# Editing a minibinder against the ribonuclease P protein

A methionine jutted from a helix of the target, a flexible, greasy side chain among polar and charged neighbours. The target was the protein component of bacterial ribonuclease P, the enzyme that trims precursor tRNAs, and its partner was a 65-residue minibinder. All structures and outcomes here were computed, and none was tested experimentally.

Target sequence: MIPQENRLKHMKDFEILFKEGRFFAGKFITAKVWKIEPEKYPRRKYNADDLKIGFVVSVKVSKSAVKRNRIKRQMREVVRLLLKDGKLKTGFHVSIMAKPGTVGVEYKEIERDIKMVLERAGVVGVD

Starting binder: QKEEHMSLEDRAHNYIAAVMQFPEFREFLKENGFELPAEFKSEKETKEVFDRFLRILKEFRELNQ

Backbone model:
Amino acid sequence: MIPQENRLKHMKDFEILFKEGRFFAGKFITAKVWKIEPEKYPRRKYNADDLKIGFVVSVKVSKSAVKRNRIKRQMREVVRLLLKDGKLKTGFHVSIMAKPGTVGVEYKEIERDIKMVLERAGVVGVD
Amino acid sequence: QKEEHMSLEDRAHNYIAAVMQFPEFREFLKENGFELPAEFKSEKETKEVFDRFLRILKEFRELNQ
């Protein structure tokens, strides 16, 4: 499971992320990425050093809840390992969203795509 | 850092899907007769559905202050 401190977990946080964030697209997933600006939302008491990630798989991807949950678990596992290995920078809120073409795609393809998108977004740890 | 463009339909759909993942709000939407279709068929439909979604969301927030 992703550590609690790294979970984007409140509805309002997703609302803000989708308003403020920049959009990045891969072959199988897309991402909204916000470099946290706590001064814009003082009542939220955001911390500029946080790293919080959320995952979205809509009915657009599949009408099957079982398939959507499986895709979401795969995406979470990719991010869990990146976090465990210290590969992600702090200072971001991120939402990772599956595209319709993700159904039936192997874990390694999803992994490659997420890594590529997060690298382009500046979230992967590069000096 | 390249940023890509997304259609209005897809932007609205992704936003709604993200917020709908929260069970209390999802049930509130259901009580208000809102259902997210798998796709929007036009920009006009997208705006109508999204405006309705936002009104329900505002009401939900006011009840949960």

That methionine was target Met11, surrounded at the start by binder Val19, Phe22, Phe25 and Phe60. Each design was built on the running best, initially this starting binder.

## Arginine in place of Tyr15

With arginine in place of Tyr15, predicted binding came out weaker than for the running best. The tyrosine, on the binder's first helix, had rested against target Glu15 and Phe18. Arginine kept only Phe18 and formed no salt bridge with the glutamate, suggesting that a ring suited this spot better than an opposite charge. Tyrosine stayed.

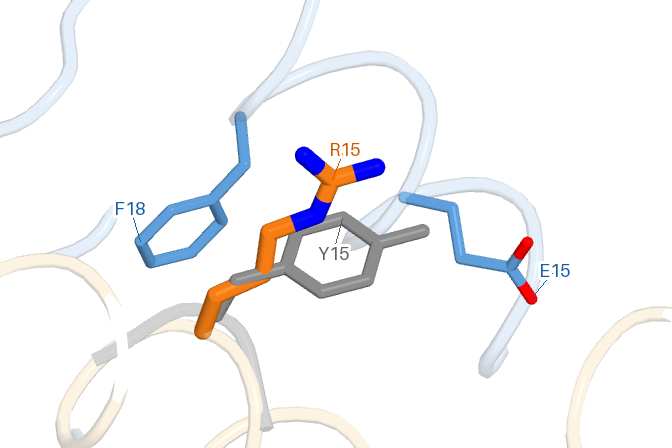
Arginine (orange) in place of binder Tyr15 (gray), with target Glu15 and Phe18 (blue). In every panel, a dashed line is a polar contact in that particular model; the text goes by what most predictions agree on, which may be fewer bonds.

## Isoleucine in place of Phe60

Modelled binding deteriorated with isoleucine in place of Phe60. The phenylalanine had reached from the third helix to target Met11, while isoleucine made no lasting contact with the target, probably because it was too short. The edit was dropped.

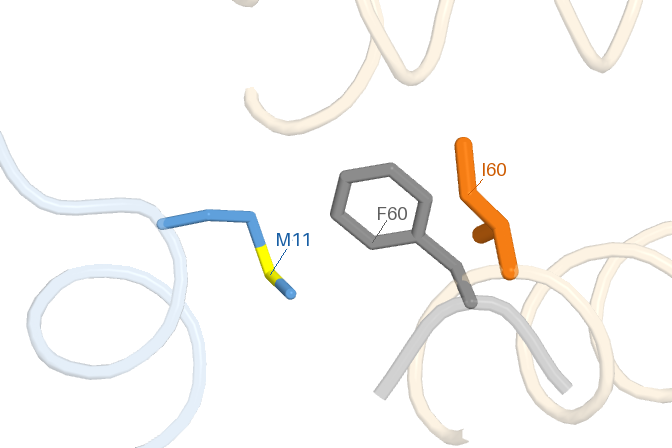
Isoleucine in place of binder Phe60, with target Met11.

## Isoleucine in place of Phe25

Next came isoleucine in place of Phe25, and predicted affinity worsened. Both side chains touched target Met11 from the second helix, and binder Leu36 even gained a contact with target Val59, so the contacts did not explain the loss. Phenylalanine remained.

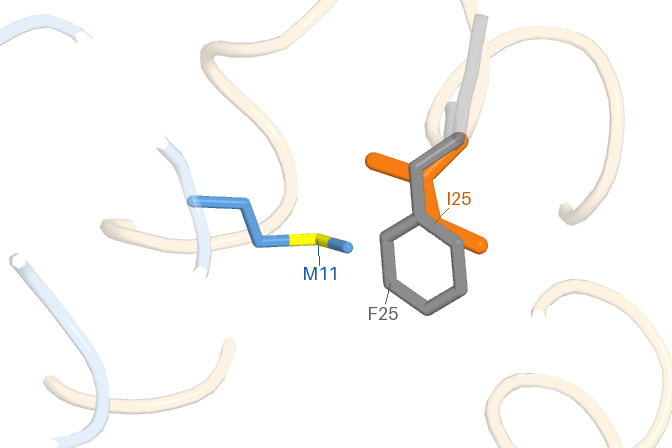
Isoleucine in place of binder Phe25, with target Met11.

## Phenylalanine in place of Asn14

The binder received phenylalanine in place of Asn14, and the computed outcome was an improvement. From the first helix, asparagine had only grazed the target. The ring settled against Phe23, Thr30 and Met97 on the target's strands, probably covering a largely nonpolar surface that the small, polar amide could not. This became the running best.

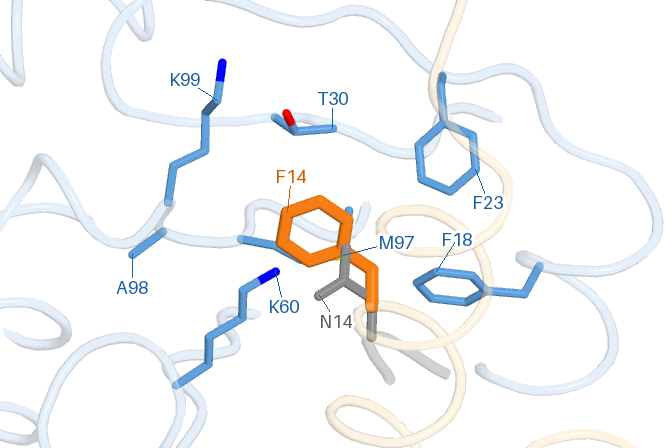
Phenylalanine in place of binder Asn14, with target residues including Phe18, Phe23, Thr30 and Met97.

## Glycine in place of Ala17

With glycine in place of Ala17, binding was predicted to be weaker. The alanine had merely brushed target Val56 and Ser58, and glycine brushed Val56 alone. Glycine's flexibility may have unsettled the first helix, where binder Arg11 and Phe14 both lost touch with target Phe23. Alanine was kept.

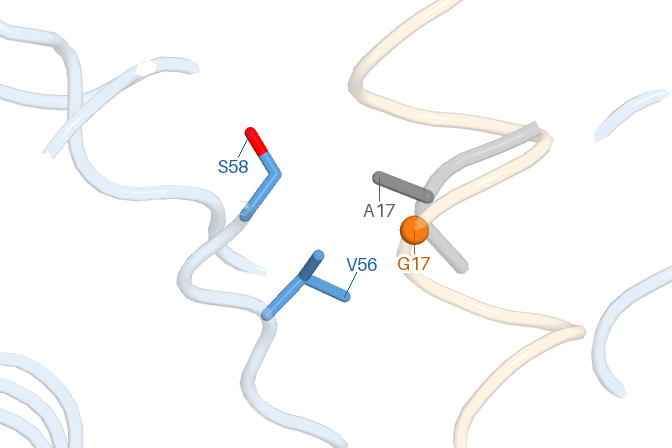
Glycine in place of binder Ala17, with target Val56 and Ser58.

## Tyrosine in place of His13

Predicted binding remained comparable with tyrosine in place of His13. At this first-helix position, both residues hydrogen-bonded to target Ser58 and lay against target Lys60. One polar ring apparently stood in for the other, and the running best kept histidine.

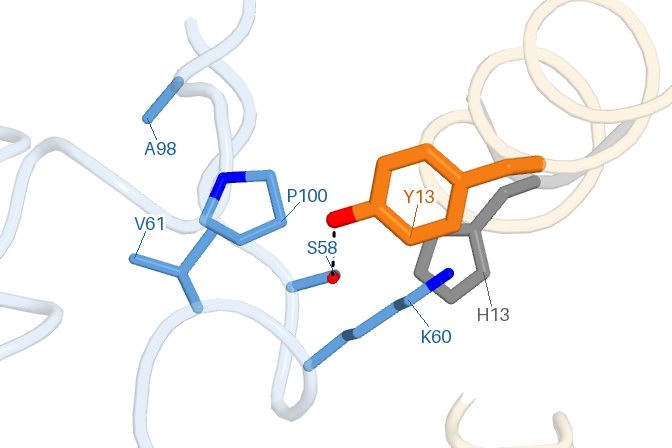
Tyrosine in place of binder His13, with target residues including Ser58 and Lys60.

## Tyrosine in place of Ala17

This design put tyrosine in place of Ala17, and expected affinity fell. Where alanine had hardly met the target, tyrosine pressed against its Ser58 and Val59. Added contact alone did not explain the decline, though the ring may have crowded that target loop. Alanine stayed again.

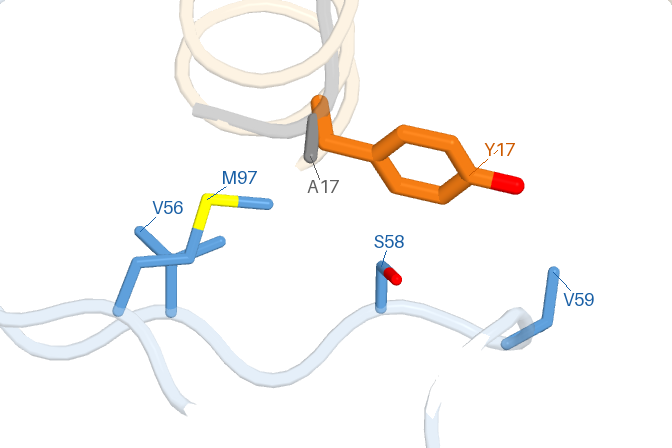
Tyrosine in place of binder Ala17, with target Val56, Ser58, Val59 and Met97.

## Tyrosines in place of Arg11 and His13

The first helix took tyrosines in place of both Arg11 and His13, and the prediction was better binding. Arg11 had leaned on target Phe23, whereas Tyr11 lay against target Phe18 and Lys32 and hydrogen-bonded to the Phe18 backbone. Tyr13 preserved histidine's contacts.

Because Tyr13 alone had made little difference, the gain probably came from Tyr11 or from the pairing. Both edits were carried forward.

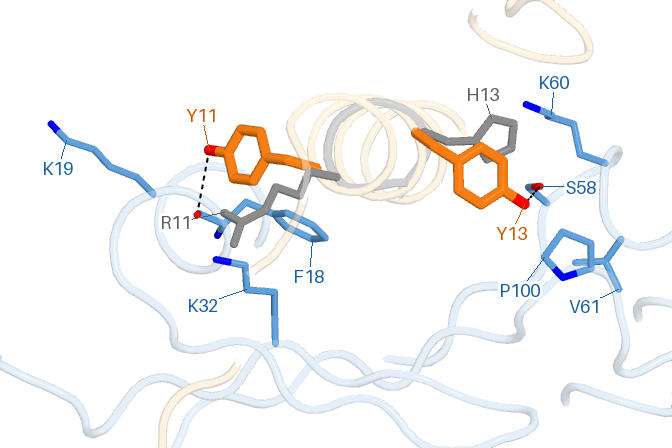
Tyrosines in place of binder Arg11 and His13, with target residues including Phe18, Lys32, Ser58 and Lys60.

## Leucine in place of Phe22

With leucine in place of Phe22, modelled binding came out far weaker than for the running best. From the loop after the first helix, the ring had spanned target Lys9, His10, Met11 and Phe14. Leucine lost Lys9 and His10, and neighbouring binder Gln21 traded target Phe14 for Phe55, Val56 and Lys72. The site seemed to need a broad, flat side chain as well as a greasy one. The edit was discarded.

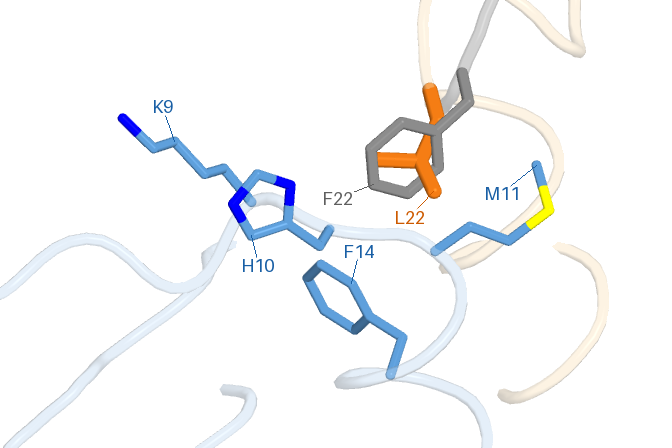
Leucine in place of binder Phe22, with target Lys9, His10, Met11 and Phe14.

## Phenylalanine in place of Tyr15

Computed binding stayed about level with phenylalanine in place of Tyr15. The ring still met target Glu15 and Phe18, which suggested that the hydroxyl contributed little. The running best retained tyrosine.

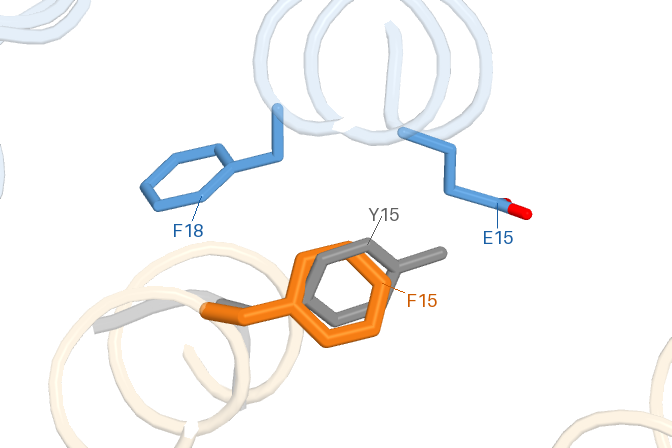
Phenylalanine in place of binder Tyr15, with target Glu15 and Phe18.

## Arginine in place of Tyr11, glutamine in place of Leu57

Arginine in place of Tyr11 arrived with glutamine in place of Leu57, and predicted affinity was maintained. Arginine gave up the tyrosine's hold on target Phe18 and Lys32. On the third helix, where leucine had simply touched target Glu15, glutamine hydrogen-bonded to it and reached target Met11. A gain may have offset a loss, but glutamine was never tried alone. Neither edit was kept.

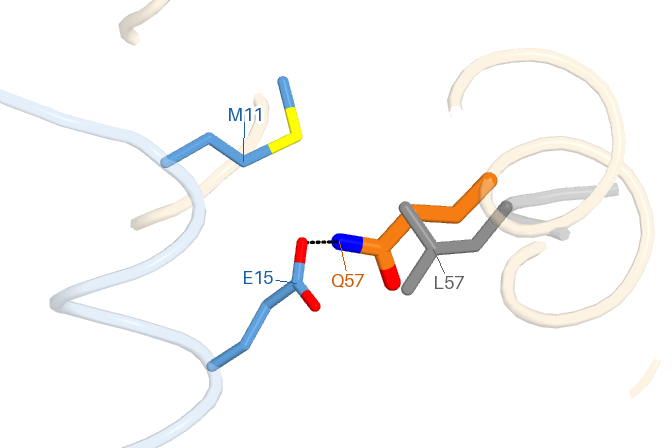
Glutamine in place of binder Leu57, with target Met11 and Glu15.

## Tyrosine in place of Glu4, valine in place of Phe22

The binder was given tyrosine in place of Glu4 and valine in place of Phe22, and the modelled outcome was a decline. In the binder's opening loop, Glu4 had made a salt bridge to target Arg120 and a backbone hydrogen bond with target Phe23; tyrosine found no consistent partner. Valine lost the ring's contacts with target Lys9 and His10. Either edit could have been responsible, and both were dropped.

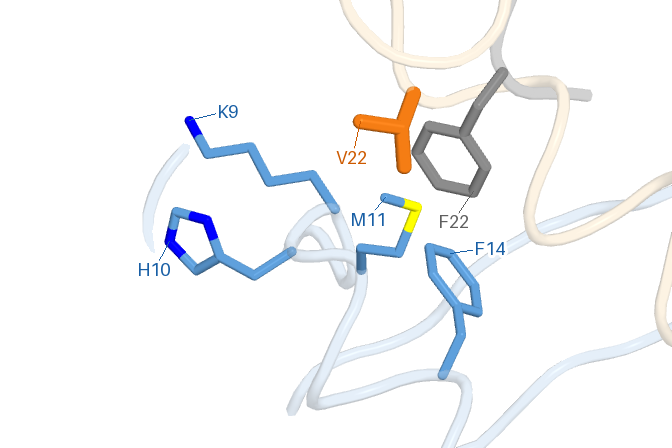
Valine in place of binder Phe22, with target Lys9, His10, Met11 and Phe14.

## Glutamate in place of Tyr11, leucine in place of Phe22

With glutamate in place of Tyr11 and leucine in place of Phe22, predicted binding was far weaker. Glutamate formed a salt bridge with target Lys32 and touched target Phe23, but let go of target Phe18. Leucine this time missed target His10 and Phe14. It had already caused a large drop alone, so glutamate's effect was unclear, beyond failing to rescue it. Neither was retained.

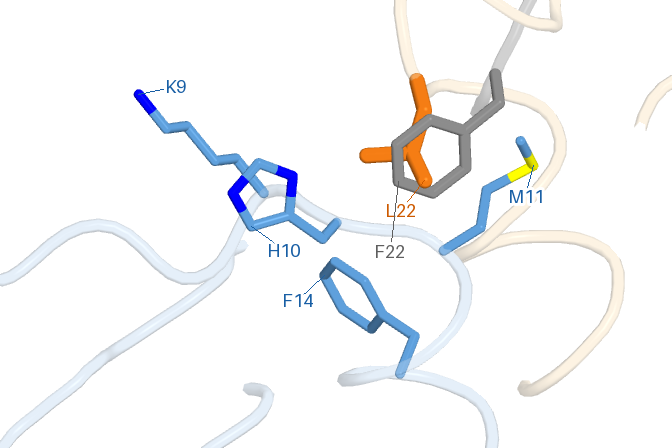
Leucine in place of binder Phe22, with target Lys9, His10, Met11 and Phe14.

## Leucine in place of Val19

Then came leucine in place of Val19, and computed affinity improved. Valine had touched target Met11 from the first helix, and the longer leucine kept that contact while extending to target Glu15. It probably filled the space more completely, and its greater liking for helices may have helped. This became the running best.

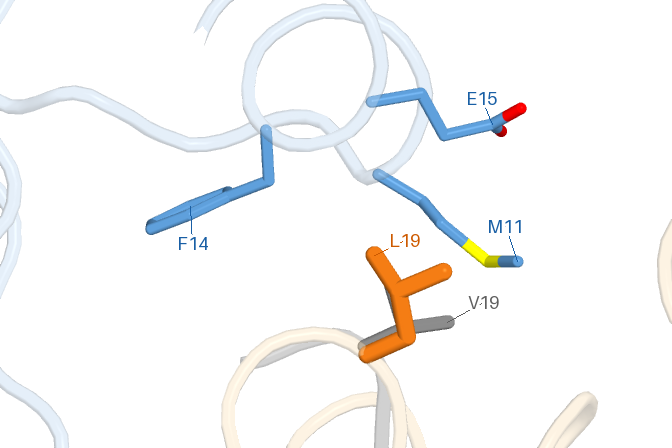
Leucine in place of binder Val19, with target Met11, Phe14 and Glu15.

## Lysine in place of Arg61

The third helix received lysine in place of Arg61, and predicted binding was essentially unchanged. Either positive side chain formed a salt bridge with target Glu15 while sitting near the like charge of target Lys12, so attraction and repulsion probably balanced much as before. Arginine stayed.

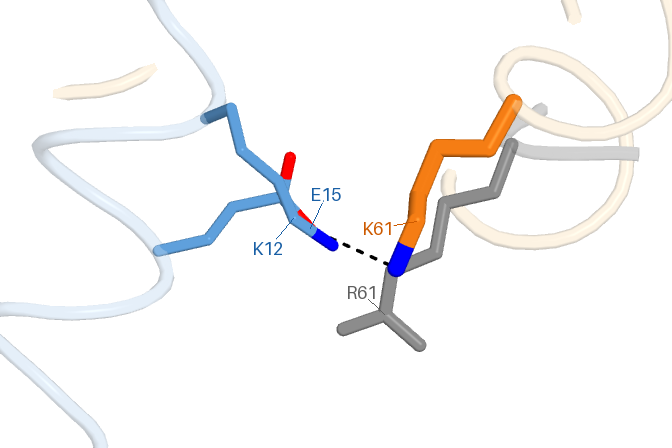
Lysine in place of binder Arg61, with target Lys12 and Glu15.

## Methionine in place of Tyr13, arginine in place of Leu19

With methionine in place of Tyr13 and arginine in place of Leu19, expected binding came out far weaker. Methionine touched target Lys60 and Pro100 but lost the hydrogen bond to target Ser58. Arginine kept leucine's partners and added target Phe18, from which binder Tyr11 disengaged. Placing a charge among greasy residues may have been costly, but neither edit was tested separately. Both were discarded.

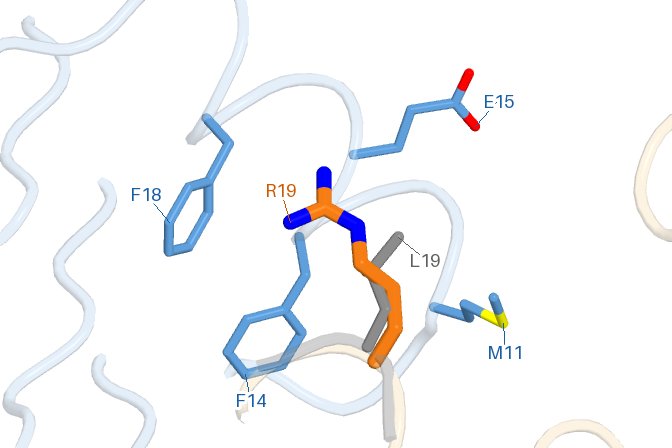
Arginine in place of binder Leu19, with target Met11, Phe14, Glu15 and Phe18.

## Methionine in place of Phe22

Modelled binding deteriorated with methionine in place of Phe22. Methionine held on to target Met11 and Phe14 but lost Lys9 and His10. The decline was smaller than with leucine, yet a flexible chain apparently could not replace the ring either. Phenylalanine stayed.

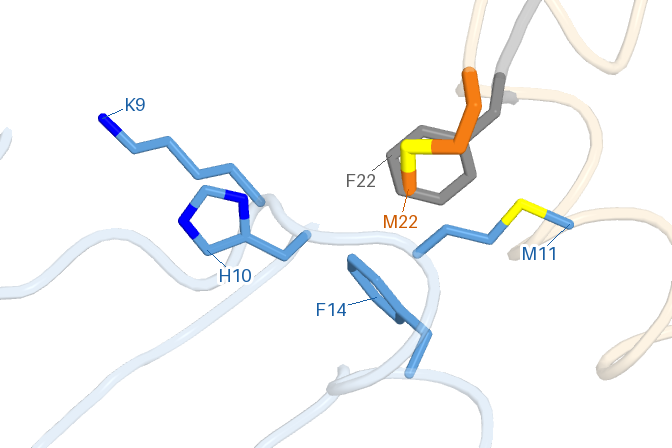
Methionine in place of binder Phe22, with target Lys9, His10, Met11 and Phe14.

## The final design

The overall best carried tyrosines in place of Arg11 and His13, phenylalanine in place of Asn14, and leucine in place of Val19. It was predicted to bind far better than the starting binder, and its interface was modelled with confidence.

Final binder: QKEEHMSLEDYAYFYIAALMQFPEFREFLKENGFELPAEFKSEKETKEVFDRFLRILKEFRELNQ

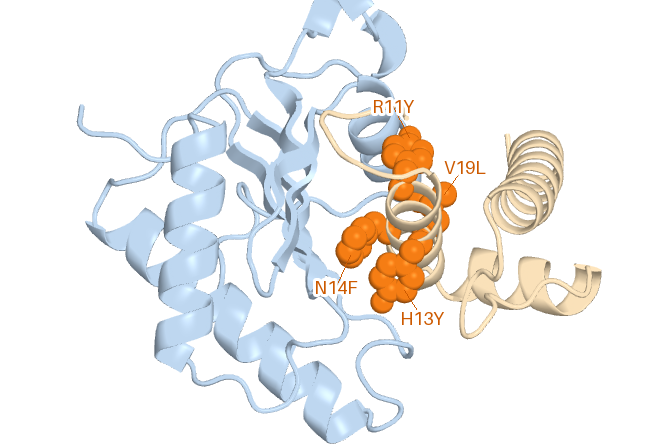
The final complex, with the target in pale blue, the binder in pale orange and the side chains that differ from the start as orange spheres.

## What this target wants from a binder

Around target Met11, the predictions favored large hydrophobic side chains: phenylalanines at binder positions 22, 25 and 60, and leucine at 19. Binder Phe22 had the strongest case, since every design that replaced it fared worse.

Along the binder's first helix, they favored aromatic rings. Phenylalanine at 14 covered target Phe18, Thr30 and Met97, while tyrosine or phenylalanine at 15 met target Glu15 and Phe18. Rings able to hydrogen-bond suited position 13, where histidine or tyrosine reached target Ser58, and probably position 11, where tyrosine reached the backbone of target Phe18. On the third helix, either arginine or lysine at 61 paired with target Glu15.

The predictions argued against swapping the rings around target Met11 for aliphatic chains, against arginine at binder position 15 and possibly 19, and against glycine or bulky tyrosine at 17, where alanine did best.